# Designing a minibinder for an Endozoicomonas HAD hydrolase-like protein

Target sequence: MIKAVVFDLDDTLYPEHRYVDSGFKAVDQFLTENYNLIGFYEVASLLFSKGSRGYVFNEALESLSFSHDDAFIKLLVSVYRNHNPDIKLDETTQRVLDYISRFYKTALITDGYQVAQKKKIESLNIGTYFDHICITDVLGKEYWKPHEISYKKTEEFLNVAPEECVYVGDNPTKDFVTPNRLGWKTIQILTEKGEYCSMDVDQAFQAHIKIDSFFFLKNVLGYL

Starting binder: MLKLSKEMSPEELDKALLDWVKEEGIDLDRYIYPDSTSHLAYIISKAPGGITKEQFKEILRRVR

Folding the sequences together gives this model.
């Protein structure tokens, strides 16, 4: 019998592209106000929609003919990570979380830089849904998923056996291999704009169940 | 050159990647992506013969 439901944050509880959009607007405002540079948001957004990721700031500045060095890119990354995100939990997710938090023990396990993840949790106003929150970066980068420590700490805090746990995430390269090995059940949320929804991975990395909407989570938990 | 093996555990793959980027002087903190080193390690573990520093930077262009 499942007693605990443990969640990833980005592209599981809310679409990460909204955080990206919010962050690009914050960087755009910073560039406009401090450097009189116009058009960063539109260029960065277009590049991102076409698949630019790690170099999106470099590529956007190059497109705007704005000279920059590595220190300047690090400054923009800092602006991005420290902004107050304009993101909200949608109504369906809120109702499902409200239900699950009343009938199951709940936890959040999220990778990412701790300042950014804290601001996401605050902006989404989701802290009250969870009995335990683990931002893995608080433990250190070497302890991010798939390291087992966050899952084991969660079992201990919630006082549950591995067989009583479900992990709900989006990224099959890191989210499911460890809870699978520990004896948890695993559910992948396939979102239309999620970057991992169609990724093919080895069997050990596959979630036990794949659902294409958070809406179906309540029903799936009933059959575990 | 970074070589990752399919025989390595997920934790070993991630640690090997983190050690290598430190040795090469690559500062992952300067990029808003990837949001996880495990995704990079998984992709790299599928590359026959390993990858160079230049190939790693090209991966960074597109990997979440």
């Amino acid at each position: 019998m499942i007693k605990a439901v443990v969640f990833d944050l980005d592209d599981t509880l809310y679409p990460e592209h909204r955080y990206v959009d919010s962050g690009f607007k914050a960087v755009d405002q910073f560039l406009t106000e401090n450097y009189n540079l116009i058009g960063f948001y539109e260029v960065a957004s277009l590049l991102f929609s076409k698949g630019s990721r790690g170099y999106v700031f470099n590529e956007a500045l190059e497109s705007l003919s704005f000279s920059h060095d590595d220190a300047f890119i690090k400054l923009l990354v800092s602006v991005y990570r420290n902004h107050n995100p304009d993101i909200k939990l949608d109504e369906t997710t809120q109702r499902v979380l409200d239900y699950i938090s009343r009938f199951y023990k709940t936890a959040l396990i999220t990778d990412g830089y701790q300042v950014a993840q804290k601001k996401k949790i605050e902006s989404l106003n989701i802290g009250t849904y969870f009995d335990h929150i683990c931002i893995t970066d608080v433990l250190g980068k070497e302890y991010w998923k798939p390291h087992e420590i966050s899952y084991k700490k969660t079992e201990e805090f919630l006082n549950v056996a591995p067989e009583e746990c479900v992990y709900v995430g989006d990224n099959p390269t890191k989210d499911f291999v460890t809870p699978n090995r520990l004896g948890w059940k695993t559910i992948q949320i396939l979102t239309e704009k999620g970057e991992y929804c169609s990724m093919d991975v080895d069997q050990a990395f596959q979630a036990h169940i794949k659902i294409d909407s958070f809406f179906f989570l309540k029903n799936v938990l009933g059959y575990l | 050159m970074l070589k990752l093996s399919k025989e390595m555990s997920p934790e070993e793959l991630d640690k090997a990647l983190l050690d290598w980027v430190k040795e090469e002087g690559i500062d992952l903190d300067r990029y808003i992506y990837p949001d996880s080193t495990s995704h990079l390690a998984y992709i790299i573990s599928k590359a026959p013969g390993g990858i160079t520093k230049e190939q790693f930077k090209e991966i960074l262009r597109r990997v979440r």

All structures and binding effects described here are computed, and only experiments could confirm them.

## The first helix and central loop

What happens when the binder receives Glu11Lys, Leu28Phe, Ser36Asp and Arg62Gln together?

Result: Predicted affinity falls sharply, and no reliable bound structure emerges. In the starting design, our first baseline, Glu11 in helix 1 forms a salt bridge with target Arg181. Lysine might repel that arginine, but four substitutions share the blame.

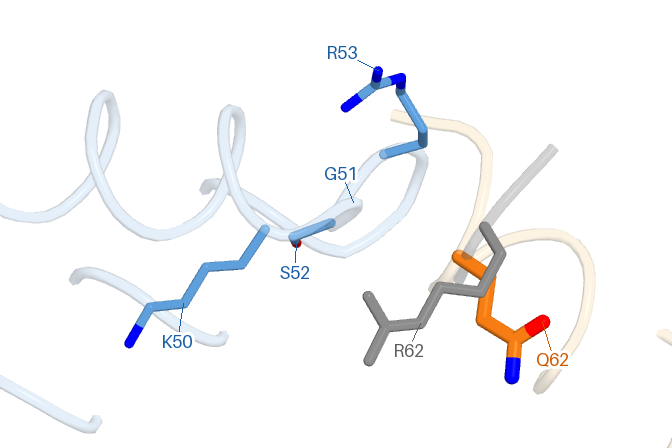
Arg62Gln overlaid on the earlier pose near target Lys50, Gly51, Ser52 and Arg53, with the old side chain gray, the new orange and target residues blue. These views use one predicted model apiece and draw its polar contacts as dashes; only those that persist from model to model count as bonds in the text.

How does a mutant with Tyr31Phe, His39Trp, Lys57Leu and Arg62Met fare?

Result: It ranks far lower and cannot be placed with confidence. Phenylalanine lacks the hydroxyl of loop residue Tyr31, which hydrogen-bonds to target Tyr55, and tryptophan may crowd target Thr173, Tyr196 and Met199. Neither effect is isolated.

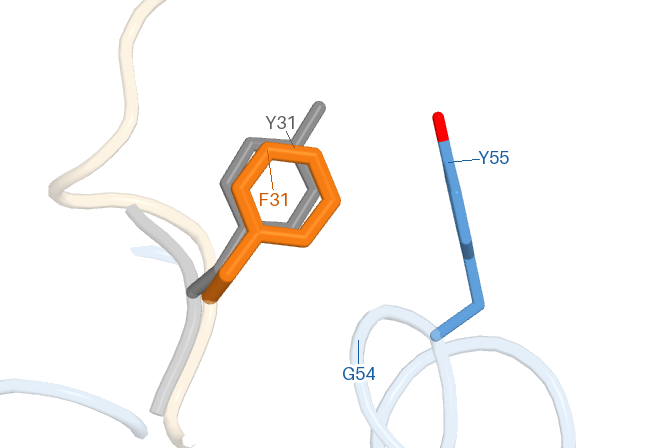
Tyr31Phe beside target Gly54 and Tyr55.

What does Leu18Glu, in helix 1, do alone?

Result: The binder is much less likely to bind, by the model, which finds no convincing pose. Leu18 packs against target Lys141 and Glu142. This patch may favor nonpolar contact despite its charges, or the helix may need leucine to fold.

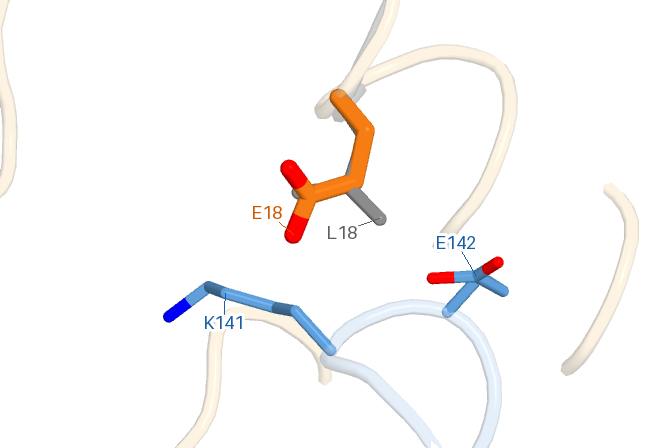
Leu18Glu beside target Lys141 and Glu142.

And Asp27Glu, in the central loop?

Result: The modelled interaction gets much weaker, leaving the pose uncertain. Asp27 forms a salt bridge with target Lys74. Glutamate keeps the charge but adds a carbon, suggesting that reach or loop geometry matters.

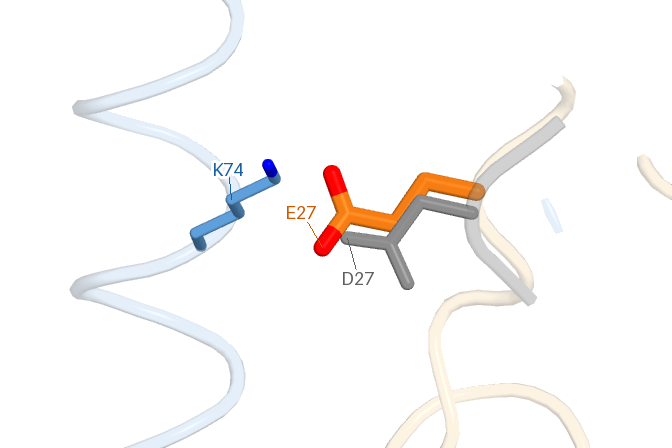
Asp27Glu overlaid on the earlier pose near target Lys74.

## The second helix and the tail

What follows from Ser38Ala, in helix 2?

Result: Predicted affinity rises, and this mutant becomes the baseline. Both residues pack against target Pro146, so no new contact explains the gain. Alanine favors helices, and its methyl group may suit the nonpolar proline ring better than a hydroxyl does.

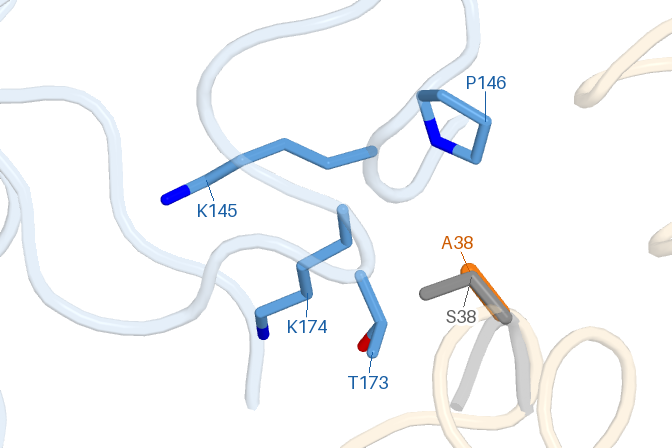
Ser38Ala among target Lys145, Pro146, Thr173 and Lys174.

Does Arg64Lys, at the binder's tail, make a difference?

Result: The ranking is about the same, and the baseline stays. In this baseline, Arg64 only rests against target Glu195. Lysine adds salt bridges to target Asp11 and Glu16 and touches Tyr196, while binder Arg62 loses its hydrogen bond to target Gly51. Extra salt bridges need not bring a net gain.

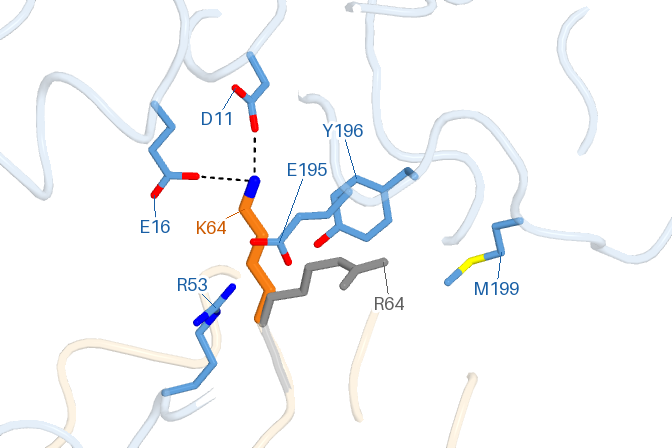
Arg64Lys with target Asp11, Glu16, Arg53, Glu195, Tyr196 and Met199.

## The central loop and third helix

How do Arg30Lys, Asp35Ala, Leu60Thr and Arg64Leu act together?

Result: The mutant ranks far lower. Lys30 keeps the loop's salt bridge to target Asp70 but loses arginine's packing on Ile73 and Lys74. Ala35 removes a negative charge near target Glu16, seemingly helpful, while Leu64 leaves target Glu195. Lost packing may contribute, but no single cause is established.

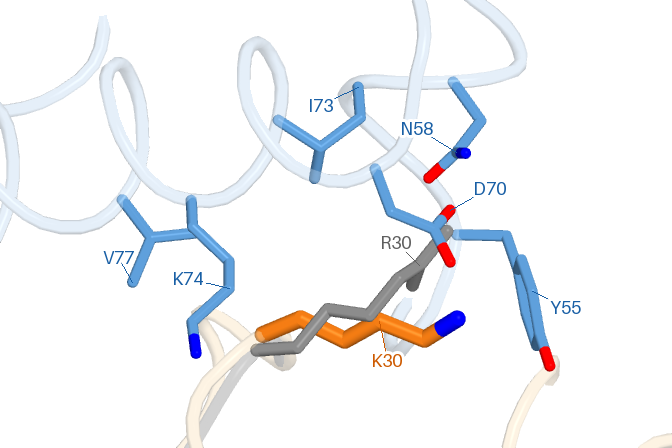
Arg30Lys with target Tyr55, Asn58, Asp70, Ile73, Lys74 and Val77.

What about Glu11Asp, Asp14Glu, Arg30Tyr and Arg61Ala?

Result: Predicted affinity drops steeply. The shorter Asp11 loses the salt bridge to target Arg181, and Ala61 in helix 3 loses another to target Glu59. Tyr30 swaps a third, with target Asp70, for hydrogen bonds to Asp70 and Asn58. Together, these losses may account for the drop.

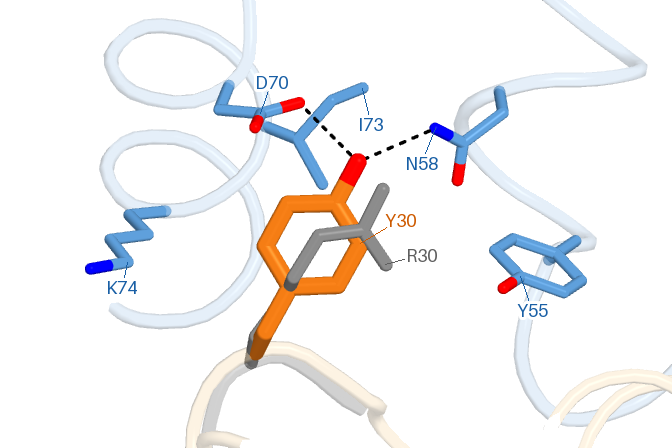
Arg30Tyr with target Tyr55, Asn58, Asp70, Ile73 and Lys74.

Where do Arg30Gln, Lys46Arg, Arg62Thr and Arg64Lys take the design?

Result: The modelled interaction gets stronger, and all four substitutions enter the baseline. Gln30 hydrogen-bonds to the backbone of target Asp70, replacing a salt bridge. Arg46 keeps the bridge to target Asp202, Thr62 largely releases target Gly51, and Lys64 pairs with target Asp11 and Glu16. Since Arg64Lys was neutral alone, the gain probably involves the others.

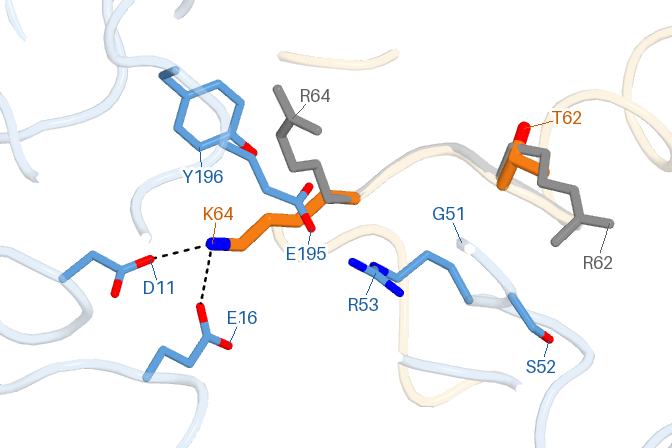
Arg64Lys and Arg62Thr with target Asp11, Glu16, Gly51, Ser52, Arg53, Glu195 and Tyr196.

How does this baseline respond to Glu11Asp, Gln30Arg, Tyr33His and Lys57Arg?

Result: It becomes much less likely to bind, by the model. Arg30 regains its salt bridge to target Asp70, and His33 packs on target Phe48 and Arg53 as tyrosine did. However, position 57 loses a backbone hydrogen bond to target Tyr55, and Asp11 again misses target Arg181, making it a recurring but unproven suspect.

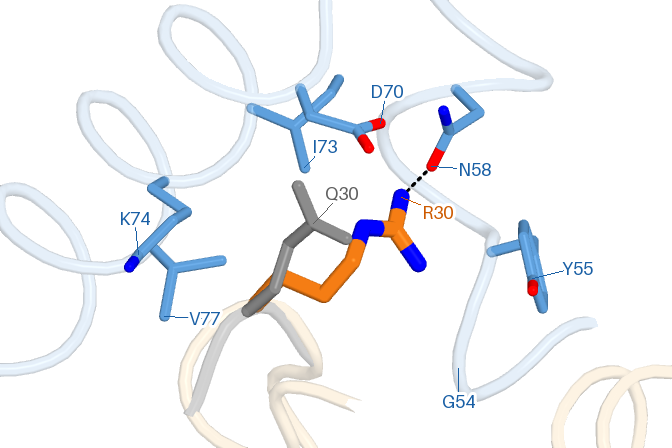
Gln30Arg with target Gly54, Tyr55, Asn58, Asp70, Ile73, Lys74 and Val77.

## The faces of the first two helices

What comes of His39Thr, Tyr42Gln, Arg46Lys and Val63Gly?

Result: Predicted affinity falls a long way. Thr39 gains a hydrogen bond to target Asn171 but loses histidine's packing on Tyr196 and Met199. Gln42 gives up target Val201 and Asp202, and Lys46 exchanges its salt bridge for a bond to the backbone of target Asp200. Helix 2 may need its rings to cover this surface.

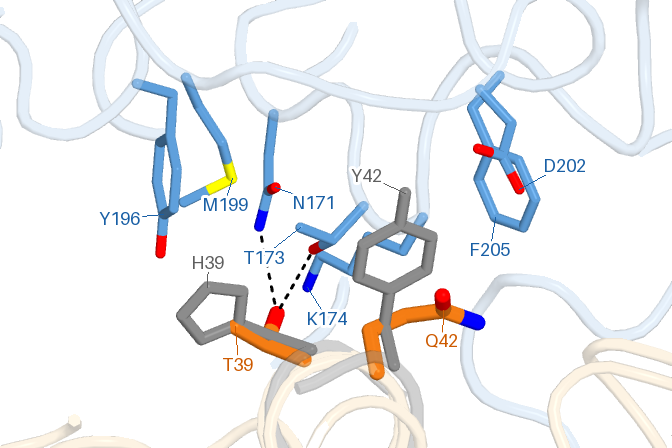
His39Thr and Tyr42Gln with target Asn171, Thr173, Lys174, Tyr196, Met199, Asp202 and Phe205.

What does Asp14Phe do in helix 1?

Result: The mutant ranks much lower. Aspartate has no consistent target contact, whereas phenylalanine packs on target Glu142, Trp144 and Pro146. Meanwhile, binder Gln30 and Ser36 lose their contacts with target Asp70 and Lys174, respectively. The ring may shift the binder's overall fit.

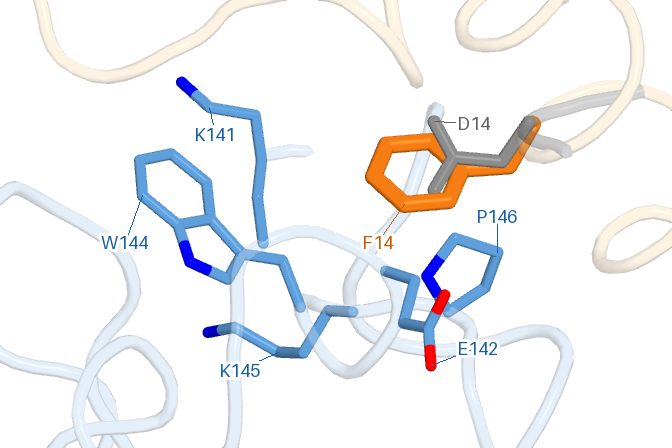
Asp14Phe with target Lys141, Glu142, Trp144, Lys145 and Pro146.

And Pro10Glu, in the same helix?

Result: The modelled interaction gets weaker. Proline packs against target Pro146, Val177 and Phe205. Glutamate loses Phe205 and bridges to target Arg181, but binder Glu11 loses its own bridge there. Hydrophobic contact appears to be spent merely to move a salt bridge.

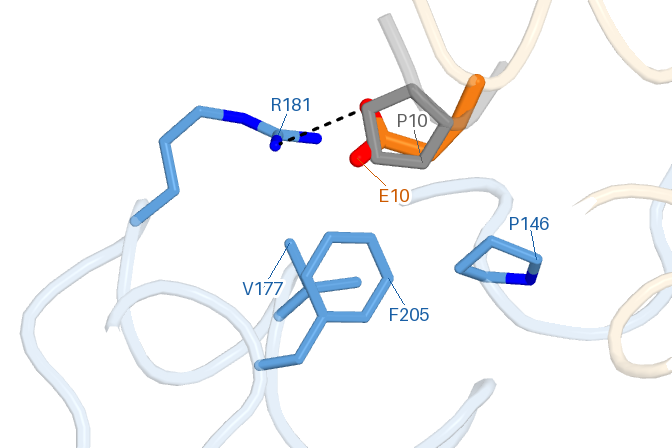
Pro10Glu with target Pro146, Val177, Arg181 and Phe205.

How does Tyr42Phe, in helix 2, compare?

Result: Predicted affinity falls markedly. The ring still packs on target Thr173, Val201 and Phe205, but the hydrogen bond to the backbone of Asp202 disappears. Only a hydroxyl separates these side chains, so that bond is probably important.

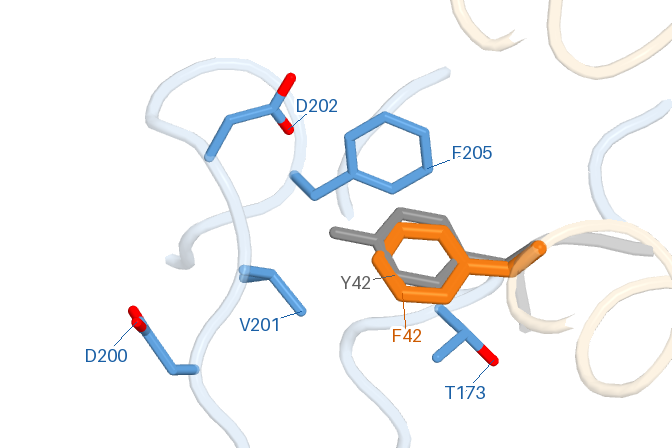
Tyr42Phe with target Thr173, Asp200, Val201, Asp202 and Phe205.

## The C-terminal end and its neighbors

What is the effect of Thr62Leu, in helix 3?

Result: The binder is far less likely to bind, by the model. Both residues only graze target Gly51 and Arg53. Binder Lys57 loses its bond to target Tyr55 while binder Tyr31 gains one, so the contacts offer no clear explanation.

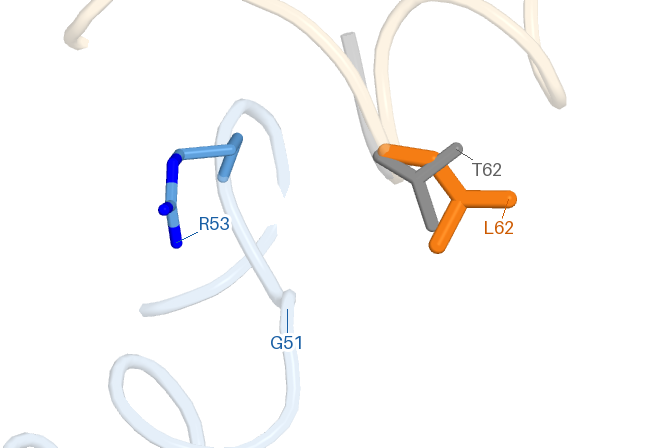
Thr62Leu beside target Gly51 and Arg53.

What about its neighbor, with Arg61His?

Result: Predicted affinity holds about level, and the baseline stays. Histidine keeps the backbone hydrogen bond to target Arg53 and the packing on Tyr55, adding a hydrogen bond to Glu59. Either side chain seems adequate.

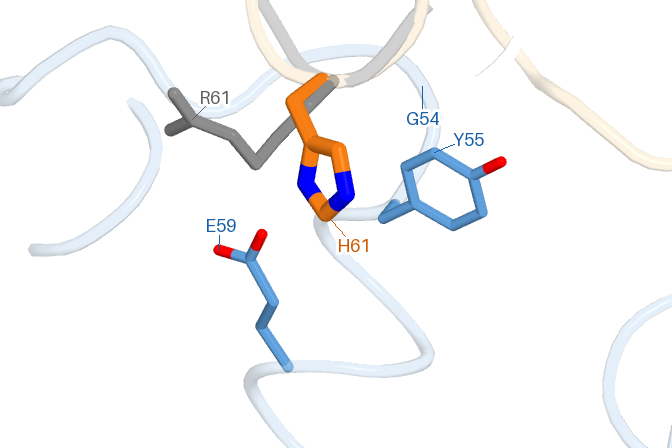
Arg61His with target Gly54, Tyr55 and Glu59.

What happens with Lys64Arg?

Result: The ranking is essentially unchanged, so lysine stays. Both residues form salt bridges with target Asp11 and Glu16, suggesting that either positive side chain serves. As with Arg61His, the bond from binder Gln30 to target Asp70 vanishes without evident cost.

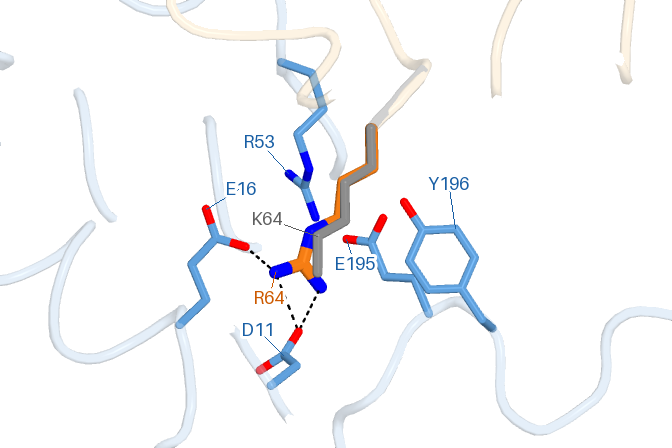
Lys64Arg with target Asp11, Glu16, Arg53, Glu195 and Tyr196.

How do Glu11Gly, Tyr42His, Arg46Lys and Leu60Tyr fare together?

Result: The modelled interaction gets far weaker, with no dependable pose. Glycine cannot pair with target Arg181, and histidine may be too short to reach target Asp202 as Tyr42 does. The individual contributions remain unknown.

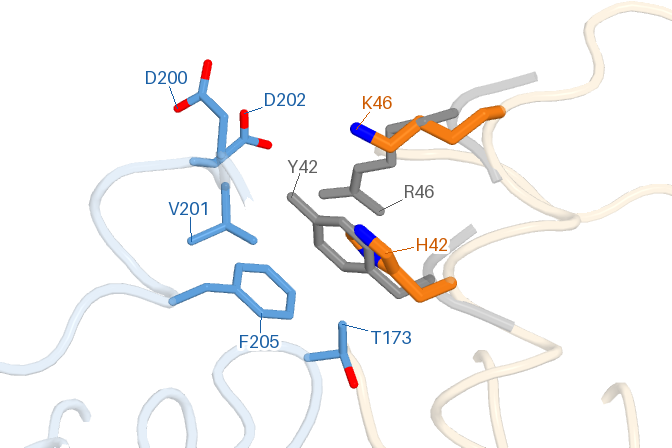
Tyr42His and Arg46Lys with target Thr173, Asp200, Val201, Asp202 and Phe205.

## What the target wants

The best design carries Arg30Gln, Ser38Ala, Lys46Arg, Arg62Thr and Arg64Lys. It ranks far higher than the start, with a confidently predicted interface.

Final binder: MLKLSKEMSPEELDKALLDWVKEEGIDLDQYIYPDSTAHLAYIISRAPGGITKEQFKEILRTVK

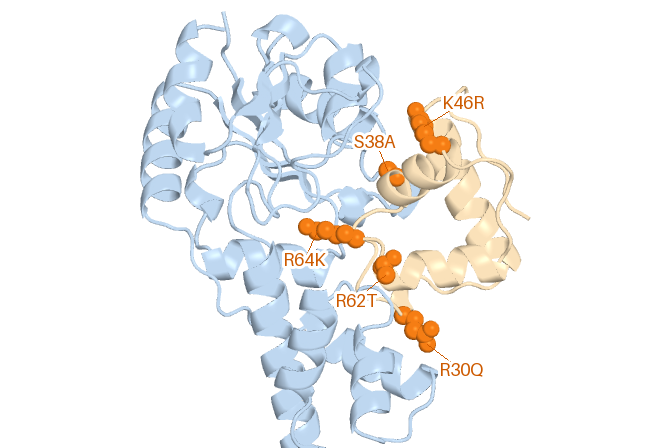
The final complex, with the target pale blue, the binder pale orange and side chains that differ from the start as orange spheres.

Single substitutions give the firmest guidance. The predictions favor a binder with Pro10 against the target's hydrophobic Pro146, Val177 and Phe205, leucine at 18 beside target Lys141, and the short acid Asp27 facing target Lys74. They also favor a small nonpolar residue at 38, tyrosine with its hydroxyl at 42, and threonine over leucine at 62. Position 61 accepts arginine or histidine, and 64 accepts lysine or arginine near target Asp11 and Glu16.

With less direct evidence, they favor Glu11 reaching target Arg181, Gln30 beside target Asp70, the His39 ring against target Tyr196 and Met199, and Arg46 paired with target Asp202. The binder's Tyr31, Ile32 and Tyr33 supply central packing, with Ile32, never varied, lying against target Val56, Phe57, Val77 and Tyr80.

The predictions disfavor acids at binder positions 10 and 18, a bulky ring at 14, and even conservative substitutions that lengthen Asp27 or strip the hydroxyl from Tyr42.